Scientist: The target is the chi subunit of DNA polymerase III from Nitrosomonas, possibly just one domain of it.

Target sequence: MTEIYFYSNAADKLRVACRLCEKALSQNARIIVYALNQTTLEKLDKLLWTFQQTSFLPHCFMHDDTALVKSTPIVLSGSVVLENGCTILLNLHEQCPPDFAQFKRVIEVAGQSYADKISARKRYRFYQQAGYVLHHHQLQQH

Starting nanobody: QVQLVETGGGLVQPGGSLRLSCTASGFIVRYNWMTWYRQAPGKQRELVAVIEGGKGRTNYTDSVRGRFTISRDNTKNMVYLQMNSLKPEDTAVYYCNVVGSDSWGQGTQVTVSS

This is the structural model for those sequences.
């Protein structure tokens, strides 16, 4: 059954997403990063490219060449499609991702703004009421 | 089977240039993130340069930025490292690799000495 990992109090949601992608790679896992807003995905692409100067986070977009998508461990997507043995879905959208139960793990990130807190509480309550295992991690300020 | 063959190393004076080549087989260079690493005696292997699968964007470790250029030839399935303004601290065995592979070639020795 899918387990939900909820990271709250993110000062910078995209930088948190980069760290979580790095952690997934260190565990030899493949991850889809979902956001409906393409601008969010484009910002994340730039950040992943420059996140660590001594290591790199190989990534592509879901709409890239199929062969590239199949060979790439971090896939940025405007849709939720199970691909390439990906077992982790990282949600950057304000609503629960469609078809999330296909994944072994779903990672949620909640920012510090009022709007982010409200949308995150709705997602948390949905997962809780639906009976999913929830792991809650409150991030410390940096 | 993934195979990587590095060539083009040699002895060069400080300030000189070398071009390393990597011949890849068992995978398609265009669709993979390709790297150059180097290992000096008694040190761990360190990242030097990367070229992105697909779009071919590049990045470098700070010590070589502006001096080294990674490139590829997708029709020949090859990766290159152009090394300019070489310094004694660039002395190492250089390896190319594909992200996600434990297969390493023999590497090619670069020696920068006056």
């Amino acid at each position: 059954m899918t387990e939900i990992y909820f990271y709250s109090n993110a000062a910078d949601k995209l930088r948190v997403a980069c760290r979580l992608c790095e952690k997934a790679l260190s565990q030899n896992a493949r991850i889809i990063v979902y956001a409906l807003n393409q601008t969010t995905l484009e910002k994340l692409d730039k950040l992943l490219w420059t996140f660590q100067q001594t290591s790199f986070l190989p990534h592509c977009f879901m709409h890239d060449d199929t062969a590239l998508v199949k060979s790439t461990p971090i896939v940025l997507s405007g849709s939720v499609v199970l691909e390439n043995g990906c077992t982790i879905l990282l949600n950057l959208h304000e609503q629960c991702p469609p078809d999330f139960a296909q994944f072994k793990r779903v990672i949620e990130v909640a920012g510090q703004s009022y709007a982010d807190k409200i949308s995150a509480r709705k997602r948390y309550r949905f997962y809780q009421q639906a009976g999913y295992v929830l792991h809650h991690h409150q991030l410390q300020q940096h | 089977q993934v195979q990587l063959v590095e060539t083009g190393g040699g002895l060069v004076q400080p300030g000189g240039s070398l071009r390393l080549s990597c011949t890849a087989s068992g995978f398609i260079v265009r669709y993979n993130w390709m790297t150059w690493y180097r290992q000096a005696p008694g040190k761990q292997r360190e990242l030097v340069a990367v070229i992105e699968g697909g779009k071919g964007r590049t990045n470098y470790t700070d010590s070589v930025r502006g001096r080294f250029t990674i490139s590829r030839d997708n029709t020949k399935n090859m990766v290159y490292l152009q090394m300019n303004s070489l310094k004694p601290e660039d002395t190492a065995v250089y390896y190319c690799n594909v992200v996600g592979s434990d297969s390493w070639g023999q590497g090619t020795q670069v020696t920068v000495s006056s």

Where is the site?

Colleague: Numbering each chain sequentially, without an antibody scheme, it centres on target Trp49, Phe56, Pro58 and His59, flanked by Asp45 and by Asp65, Ala67, Leu68 and Ser71. All structures and binding effects here are computer predictions, not laboratory measurements.

Scientist: The starting nanobody is our parent sequence. Tell me what p.Gly53Ala+p.Thr58His does to affinity.

Colleague: It lowers predicted affinity. These CDR2 residues only graze target Leu68 and Trp49, respectively, yet the variant has no reliable pose. Glycine may permit a necessary loop shape, but neither change is tested alone.

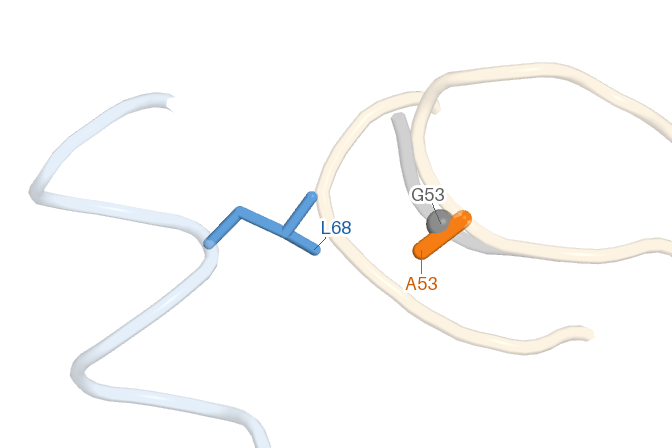
Binder p.Gly53Ala near target Leu68, with old side chains gray, new ones orange and target residues blue. Throughout, dashed lines are the polar contacts of just the one model drawn; some don't hold up in repeat predictions, and the text doesn't count them.

Scientist: True or false: with p.Asn32Gln+p.Asn59Trp, the binder no longer binds as well as the parent sequence.

Colleague: False; it is predicted to bind better and becomes the parent sequence. CDR1 position 32 brushes target Ser71 either way. In CDR2, Asn59 barely reaches target Trp49, whereas Trp59 packs against target Phe56. Aromatic burial plausibly helps, though the changes share the credit.

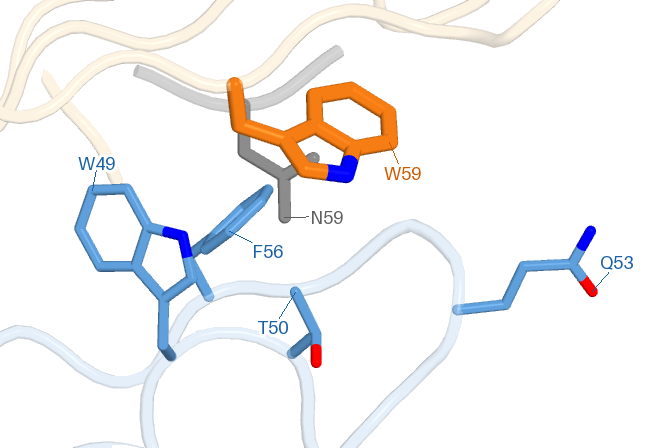
Binder p.Asn59Trp with target Trp49, Gln53 and Phe56.

Scientist: Would swapping the parent sequence for p.Tyr31Arg+p.Arg57Leu improve our hit?

Colleague: No, a large predicted setback. CDR1's Tyr31 rests on target Ala67 and Leu68, with a backbone hydrogen bond to Ser71. CDR2's Arg57 forms a salt bridge with target Asp45 and lies against Trp49. Losing the ring, the charge or both could explain why no dependable pose remains.

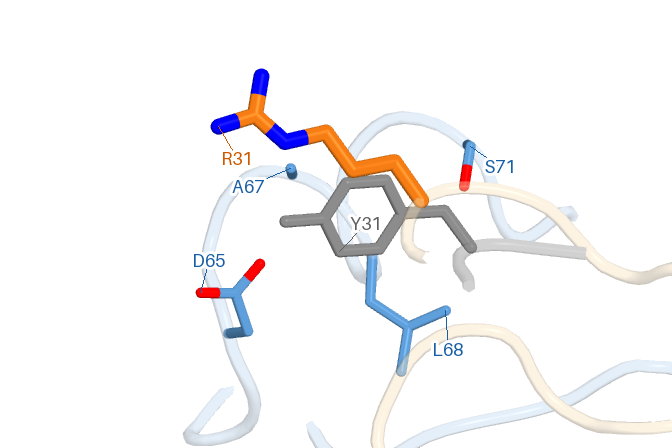
Binder p.Tyr31Arg with target Asp65, Ala67, Leu68 and Ser71.

Scientist: Tell me what p.Trp33Phe+p.Glu52Asn does.

Colleague: It sharply lowers predicted affinity. CDR1's Trp33 spans target Trp49, Phe56, Pro58 and His59. CDR2's Glu52 touches target Trp49 but sits near the like-charged Asp45. Any relief from removing that charge is hidden, since the variant cannot be placed confidently.

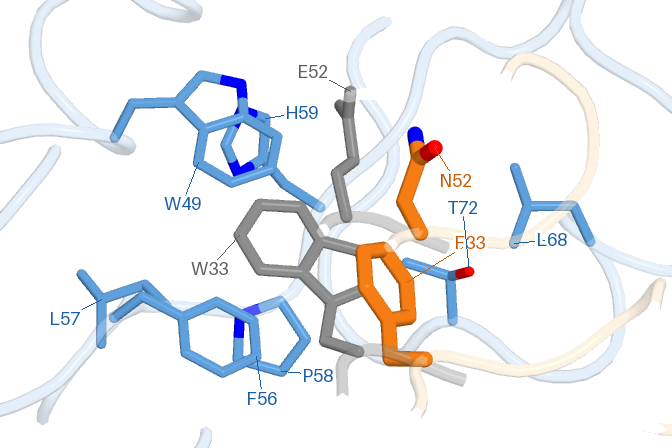
Binder p.Trp33Phe+p.Glu52Asn with target Trp49, Phe56, Pro58 and His59.

Scientist: True or false: p.Val50His+p.Lys55Arg binds less well than the parent sequence.

Colleague: True, far less well in the prediction, with no convincing pose. In CDR2, Val50 packs against target Phe56, while Lys55 skims target Phe61 and Asp64. Arginine preserves the charge, so I suspect the bulkier, polar histidine, without proof.

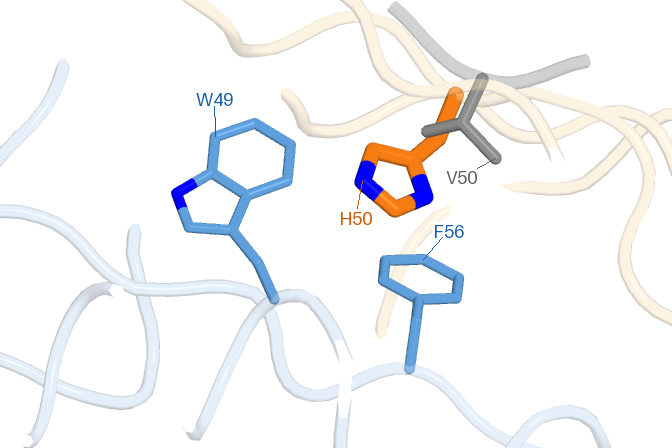
Binder p.Val50His beside target Trp49 and Phe56.

Scientist: Would p.Val99Ile improve our hit?

Colleague: No, it is predicted to be a lateral change, so the parent sequence stays. CDR3's Val99 touches target Pro58, and isoleucine also reaches Phe56. The extra carbon seems to fit without adding any clear benefit.

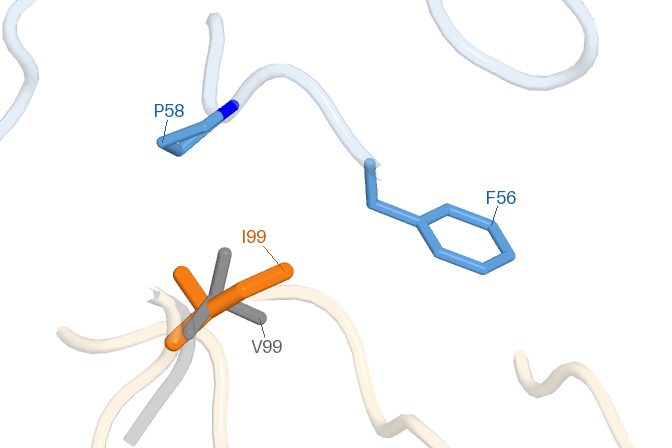
Binder p.Val99Ile with target Phe56 and Pro58.

Scientist: Tell me what p.Arg57His does to affinity.

Colleague: It lowers it, by prediction. Histidine keeps the packing on target Trp49 but loses the salt bridge to Asp45. Being shorter and mostly neutral, it suggests that arginine's reach and charge matter here.

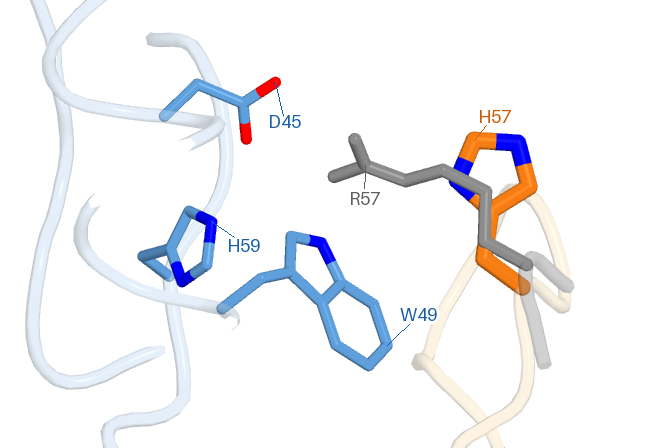
Binder p.Arg57His with target Asp45, Trp49 and His59.

Scientist: True or false: p.Trp33Phe+p.Trp59Asn falls short of the parent sequence.

Colleague: True, predicted binding is much weaker. Phe33 retains target Phe56, Pro58 and His59 but loses Trp49. The restored Asn59 leaves target Phe56 to touch Trp49 and hydrogen-bond to its backbone. The binder's framework Leu47 also loses Phe56. The new bond apparently cannot replace so much nonpolar packing.

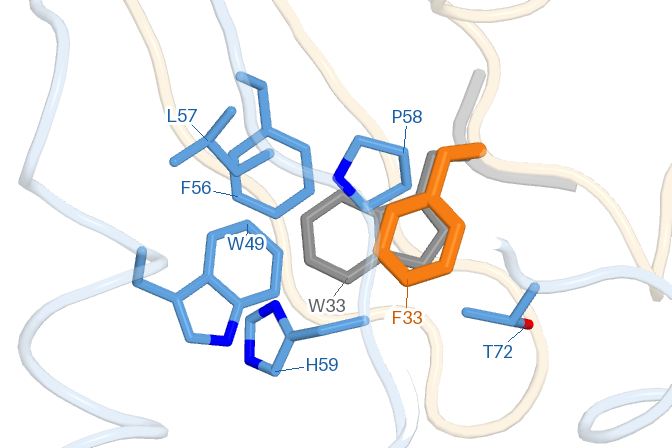
Binder p.Trp33Phe with target Trp49, Phe56, Pro58 and His59.

Scientist: Would switching to p.Tyr31His+p.Trp59Val be an improvement?

Colleague: No, a major computed setback, and the pose becomes uncertain. Both side chains shrink, perhaps leaving less to cover target Ala67 and Leu68 on one side and Phe56 on the other.

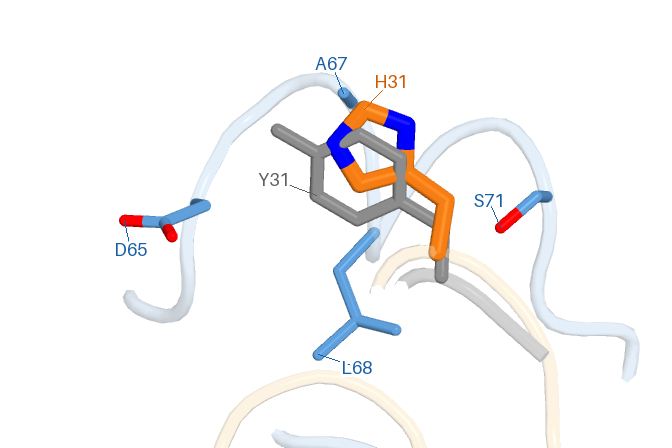
Binder p.Tyr31His with target Ala67, Leu68 and Ser71.

Scientist: Tell me what p.Trp33Tyr does.

Colleague: It lowers modelled affinity. Tyrosine keeps target Trp49 and Pro58 and hydrogen-bonds to the His59 backbone, but stops packing on Phe56 and His59. Binder Val50 gains target Trp49, and binder Lys55 pairs with target Asp45, while binder Tyr31 loses its bond to target Ser71. Tryptophan's broader double ring probably fills this spot better.

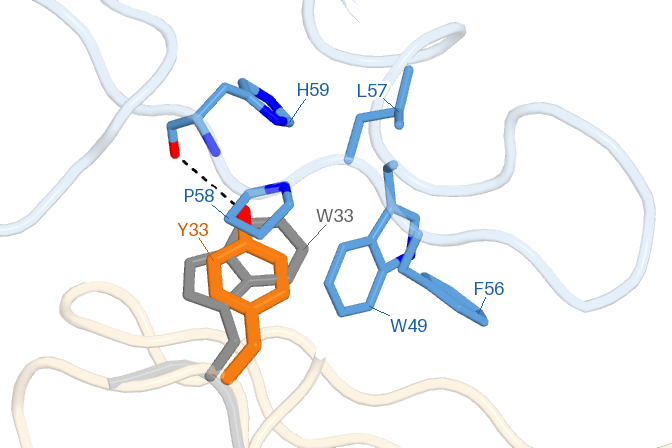
Binder p.Trp33Tyr with target Trp49, Phe56, Pro58 and His59.

Scientist: True or false: p.Trp33Val+p.Arg57Tyr weakens binding.

Colleague: True, severely, according to the prediction, and no trustworthy pose emerges. Valine seems too small for Trp33's central packing, and tyrosine cannot form a salt bridge with target Asp45. Either could contribute.

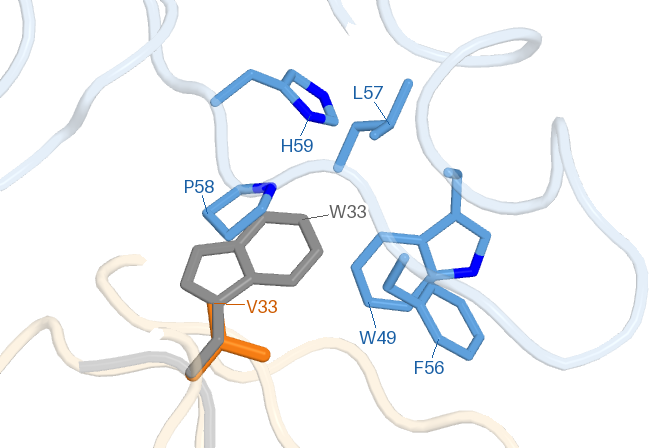
Binder p.Trp33Val laid onto the parent sequence's pose, with target Trp49, Phe56, Pro58 and His59.

Scientist: Would p.Tyr31Asn+p.Gly53Lys improve our hit?

Colleague: No, a large predicted setback, without a settled pose. Asparagine removes the ring lying on target Ala67 and Leu68, while lysine puts a long, charged side chain where glycine just brushes Leu68. This step cannot separate the two.

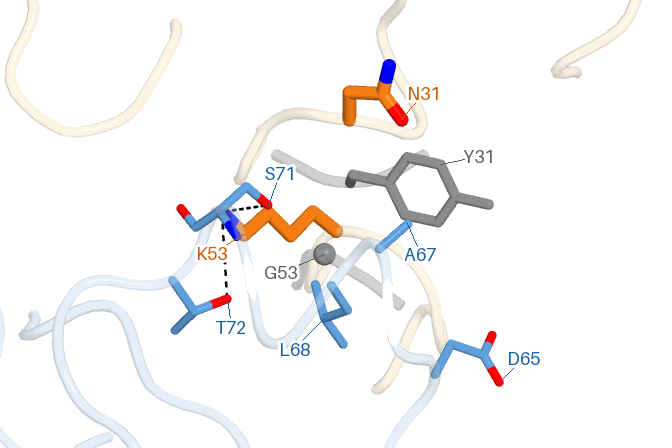
Binder p.Tyr31Asn+p.Gly53Lys with target Asp65, Ala67, Leu68 and Ser71.

Scientist: Tell me what p.Trp33Phe+p.Val99Ala does to affinity.

Colleague: It greatly lowers predicted affinity, although both smaller residues keep their target partners. Elsewhere, binder Tyr31 loses target Leu68 and binder Trp59 loses target Phe56. Binder Lys55 gains a salt bridge to target Asp64, and binder Glu52 is no longer near target Asp45. Looser packing may outweigh those better charge arrangements.

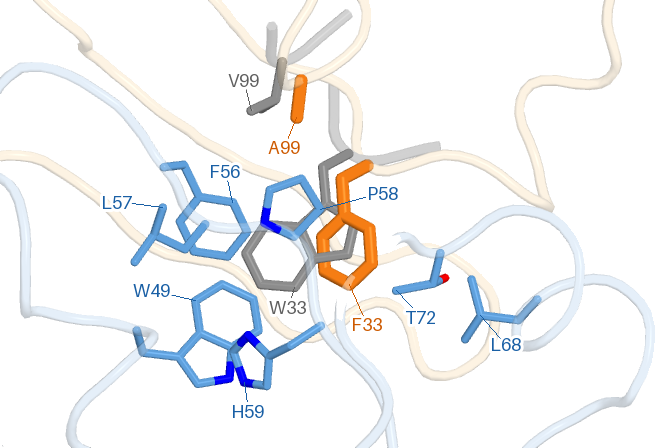
Binder p.Trp33Phe+p.Val99Ala with target Trp49, Phe56, Pro58 and His59.

Scientist: True or false: p.Tyr31Gly+p.Val50Thr binds less well than the parent sequence.

Colleague: True, it is expected to bind far less well, and its placement is unresolved. Glycine leaves no side chain to cover target Ala67 and Leu68, and threonine brings a hydroxyl to the greasy contact with target Phe56. Both are plausible costs.

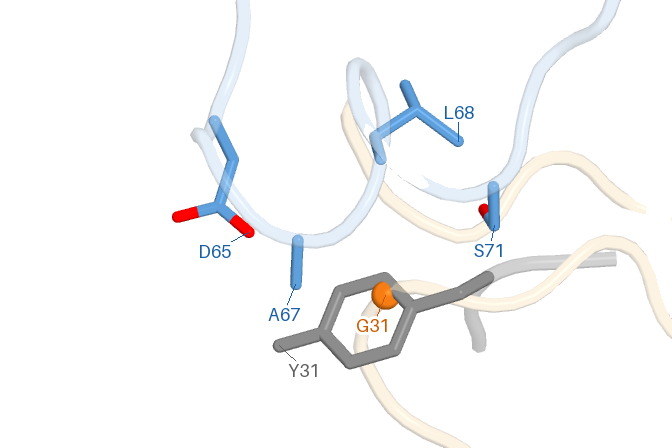
Binder p.Tyr31Gly with target Ala67, Leu68 and Ser71.

Scientist: Would swapping in p.Lys55Glu help?

Colleague: No, a steep predicted setback, with no credible pose. Lys55 makes only glancing contact with target Phe61 and Asp64, but charges act at a distance. Glutamate may be repelled by that aspartate.

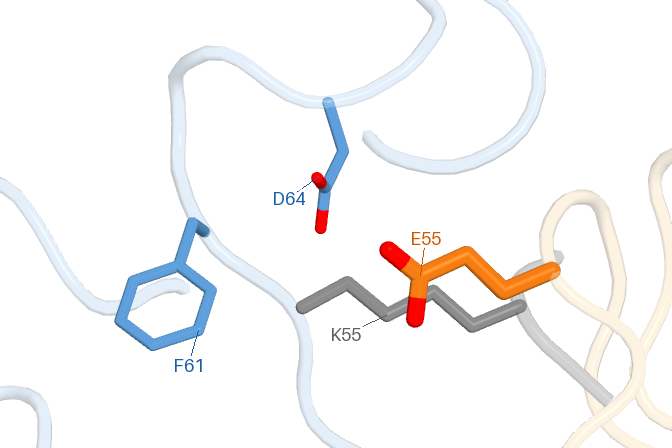
Binder p.Lys55Glu near target Phe61 and Asp64.

Scientist: Tell me what p.Val50Phe does.

Colleague: It lowers computed affinity drastically, leaving the binding geometry undefined. Valine already meets target Phe56, so a ring probably crowds that contact. Excess bulk would also fit the earlier histidine result.

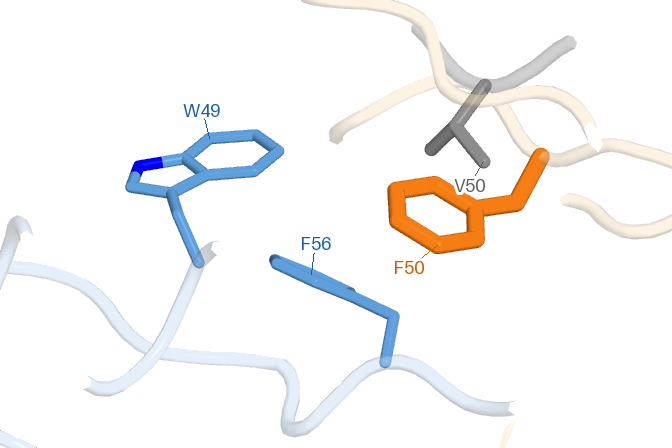
Binder p.Val50Phe beside target Trp49 and Phe56.

Scientist: True or false: p.Arg30Lys+p.Tyr31Trp no longer matches the parent sequence's binding.

Colleague: False; predicted binding improves, and this becomes the parent sequence. In CDR1, Arg30 grazes target Asp65, while Lys30 has no lasting contact. Trp31 keeps target Ala67 and the backbone bond to Ser71, trading Leu68 for Asp65. Binder Trp33 now packs on target Leu68 and Thr72 and hydrogen-bonds to Thr72. Binder Glu52 leaves target Trp49 and the like-charged Asp45. The interface may be seated better, though neither change can claim that alone.

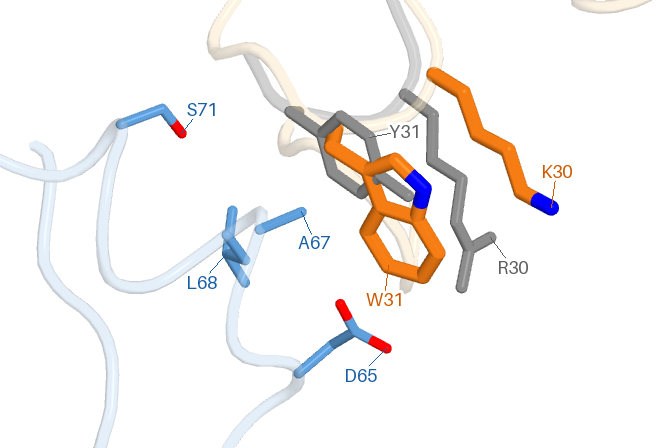
Binder p.Arg30Lys+p.Tyr31Trp with target Asp65, Ala67, Leu68 and Ser71.

Scientist: Would replacing the parent sequence with p.Ile28Thr improve our hit?

Colleague: Yes, a predicted improvement, and it is carried forward. Neither residue at this CDR1 position touches the target consistently, so contacts do not explain the gain.

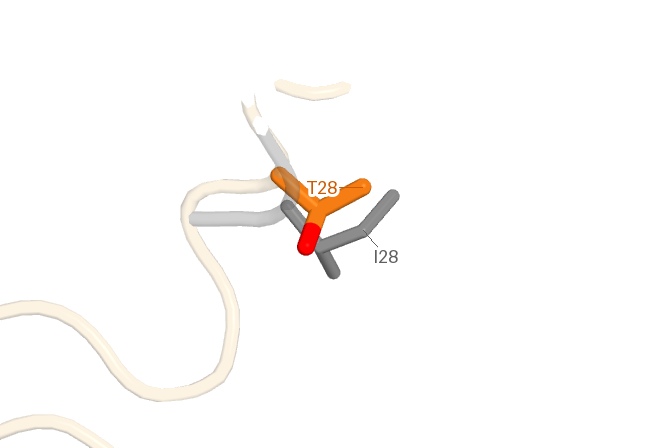
Binder p.Ile28Thr, with no target residue close enough to draw.

Scientist: Which design comes out best overall?

Colleague: The one carrying p.Ile28Thr+p.Arg30Lys+p.Tyr31Trp+p.Asn32Gln+p.Asn59Trp. It is predicted to bind far better than the start, with a confidently modelled interface.

Final nanobody: QVQLVETGGGLVQPGGSLRLSCTASGFTVKWQWMTWYRQAPGKQRELVAVIEGGKGRTWYTDSVRGRFTISRDNTKNMVYLQMNSLKPEDTAVYYCNVVGSDSWGQGTQVTVSS

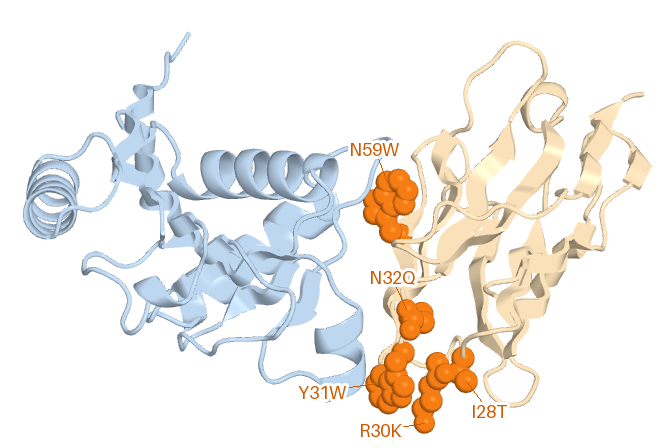
The final complex, target pale blue and binder pale orange, with side chains that differ from the start as orange spheres.

Scientist: So what does this target want from a binder?

Colleague: The predictions favor large aromatics at binder positions 31, 33 and 59. In the final model, Trp33 covers target Trp49, Phe56, Pro58, His59, Leu68 and Thr72. Trp31 lies on target Asp65, Ala67 and Leu68, keeping the backbone bond to Ser71. Trp59 covers target Trp49 and Gln53 through Phe56.

Around them, the predictions favor modest aliphatic side chains: binder Leu47 and Val50 against target Phe56, and valine or isoleucine at binder position 99 against target Pro58. Positive charges suit the edges, where binder Arg57 pairs with target Asp45 and binder Lys55 with target Asp64. The binder's framework Thr61 adds an untested hydrogen bond to the target's Gln53 backbone.

On the binder, they argue against shrinking Trp33, putting a ring at position 50, placing an acid at 55 or removing the charge at 57. Smaller residues at 31 and 59, and replacements for Gly53, also look unfavorable, but that evidence comes only from paired changes.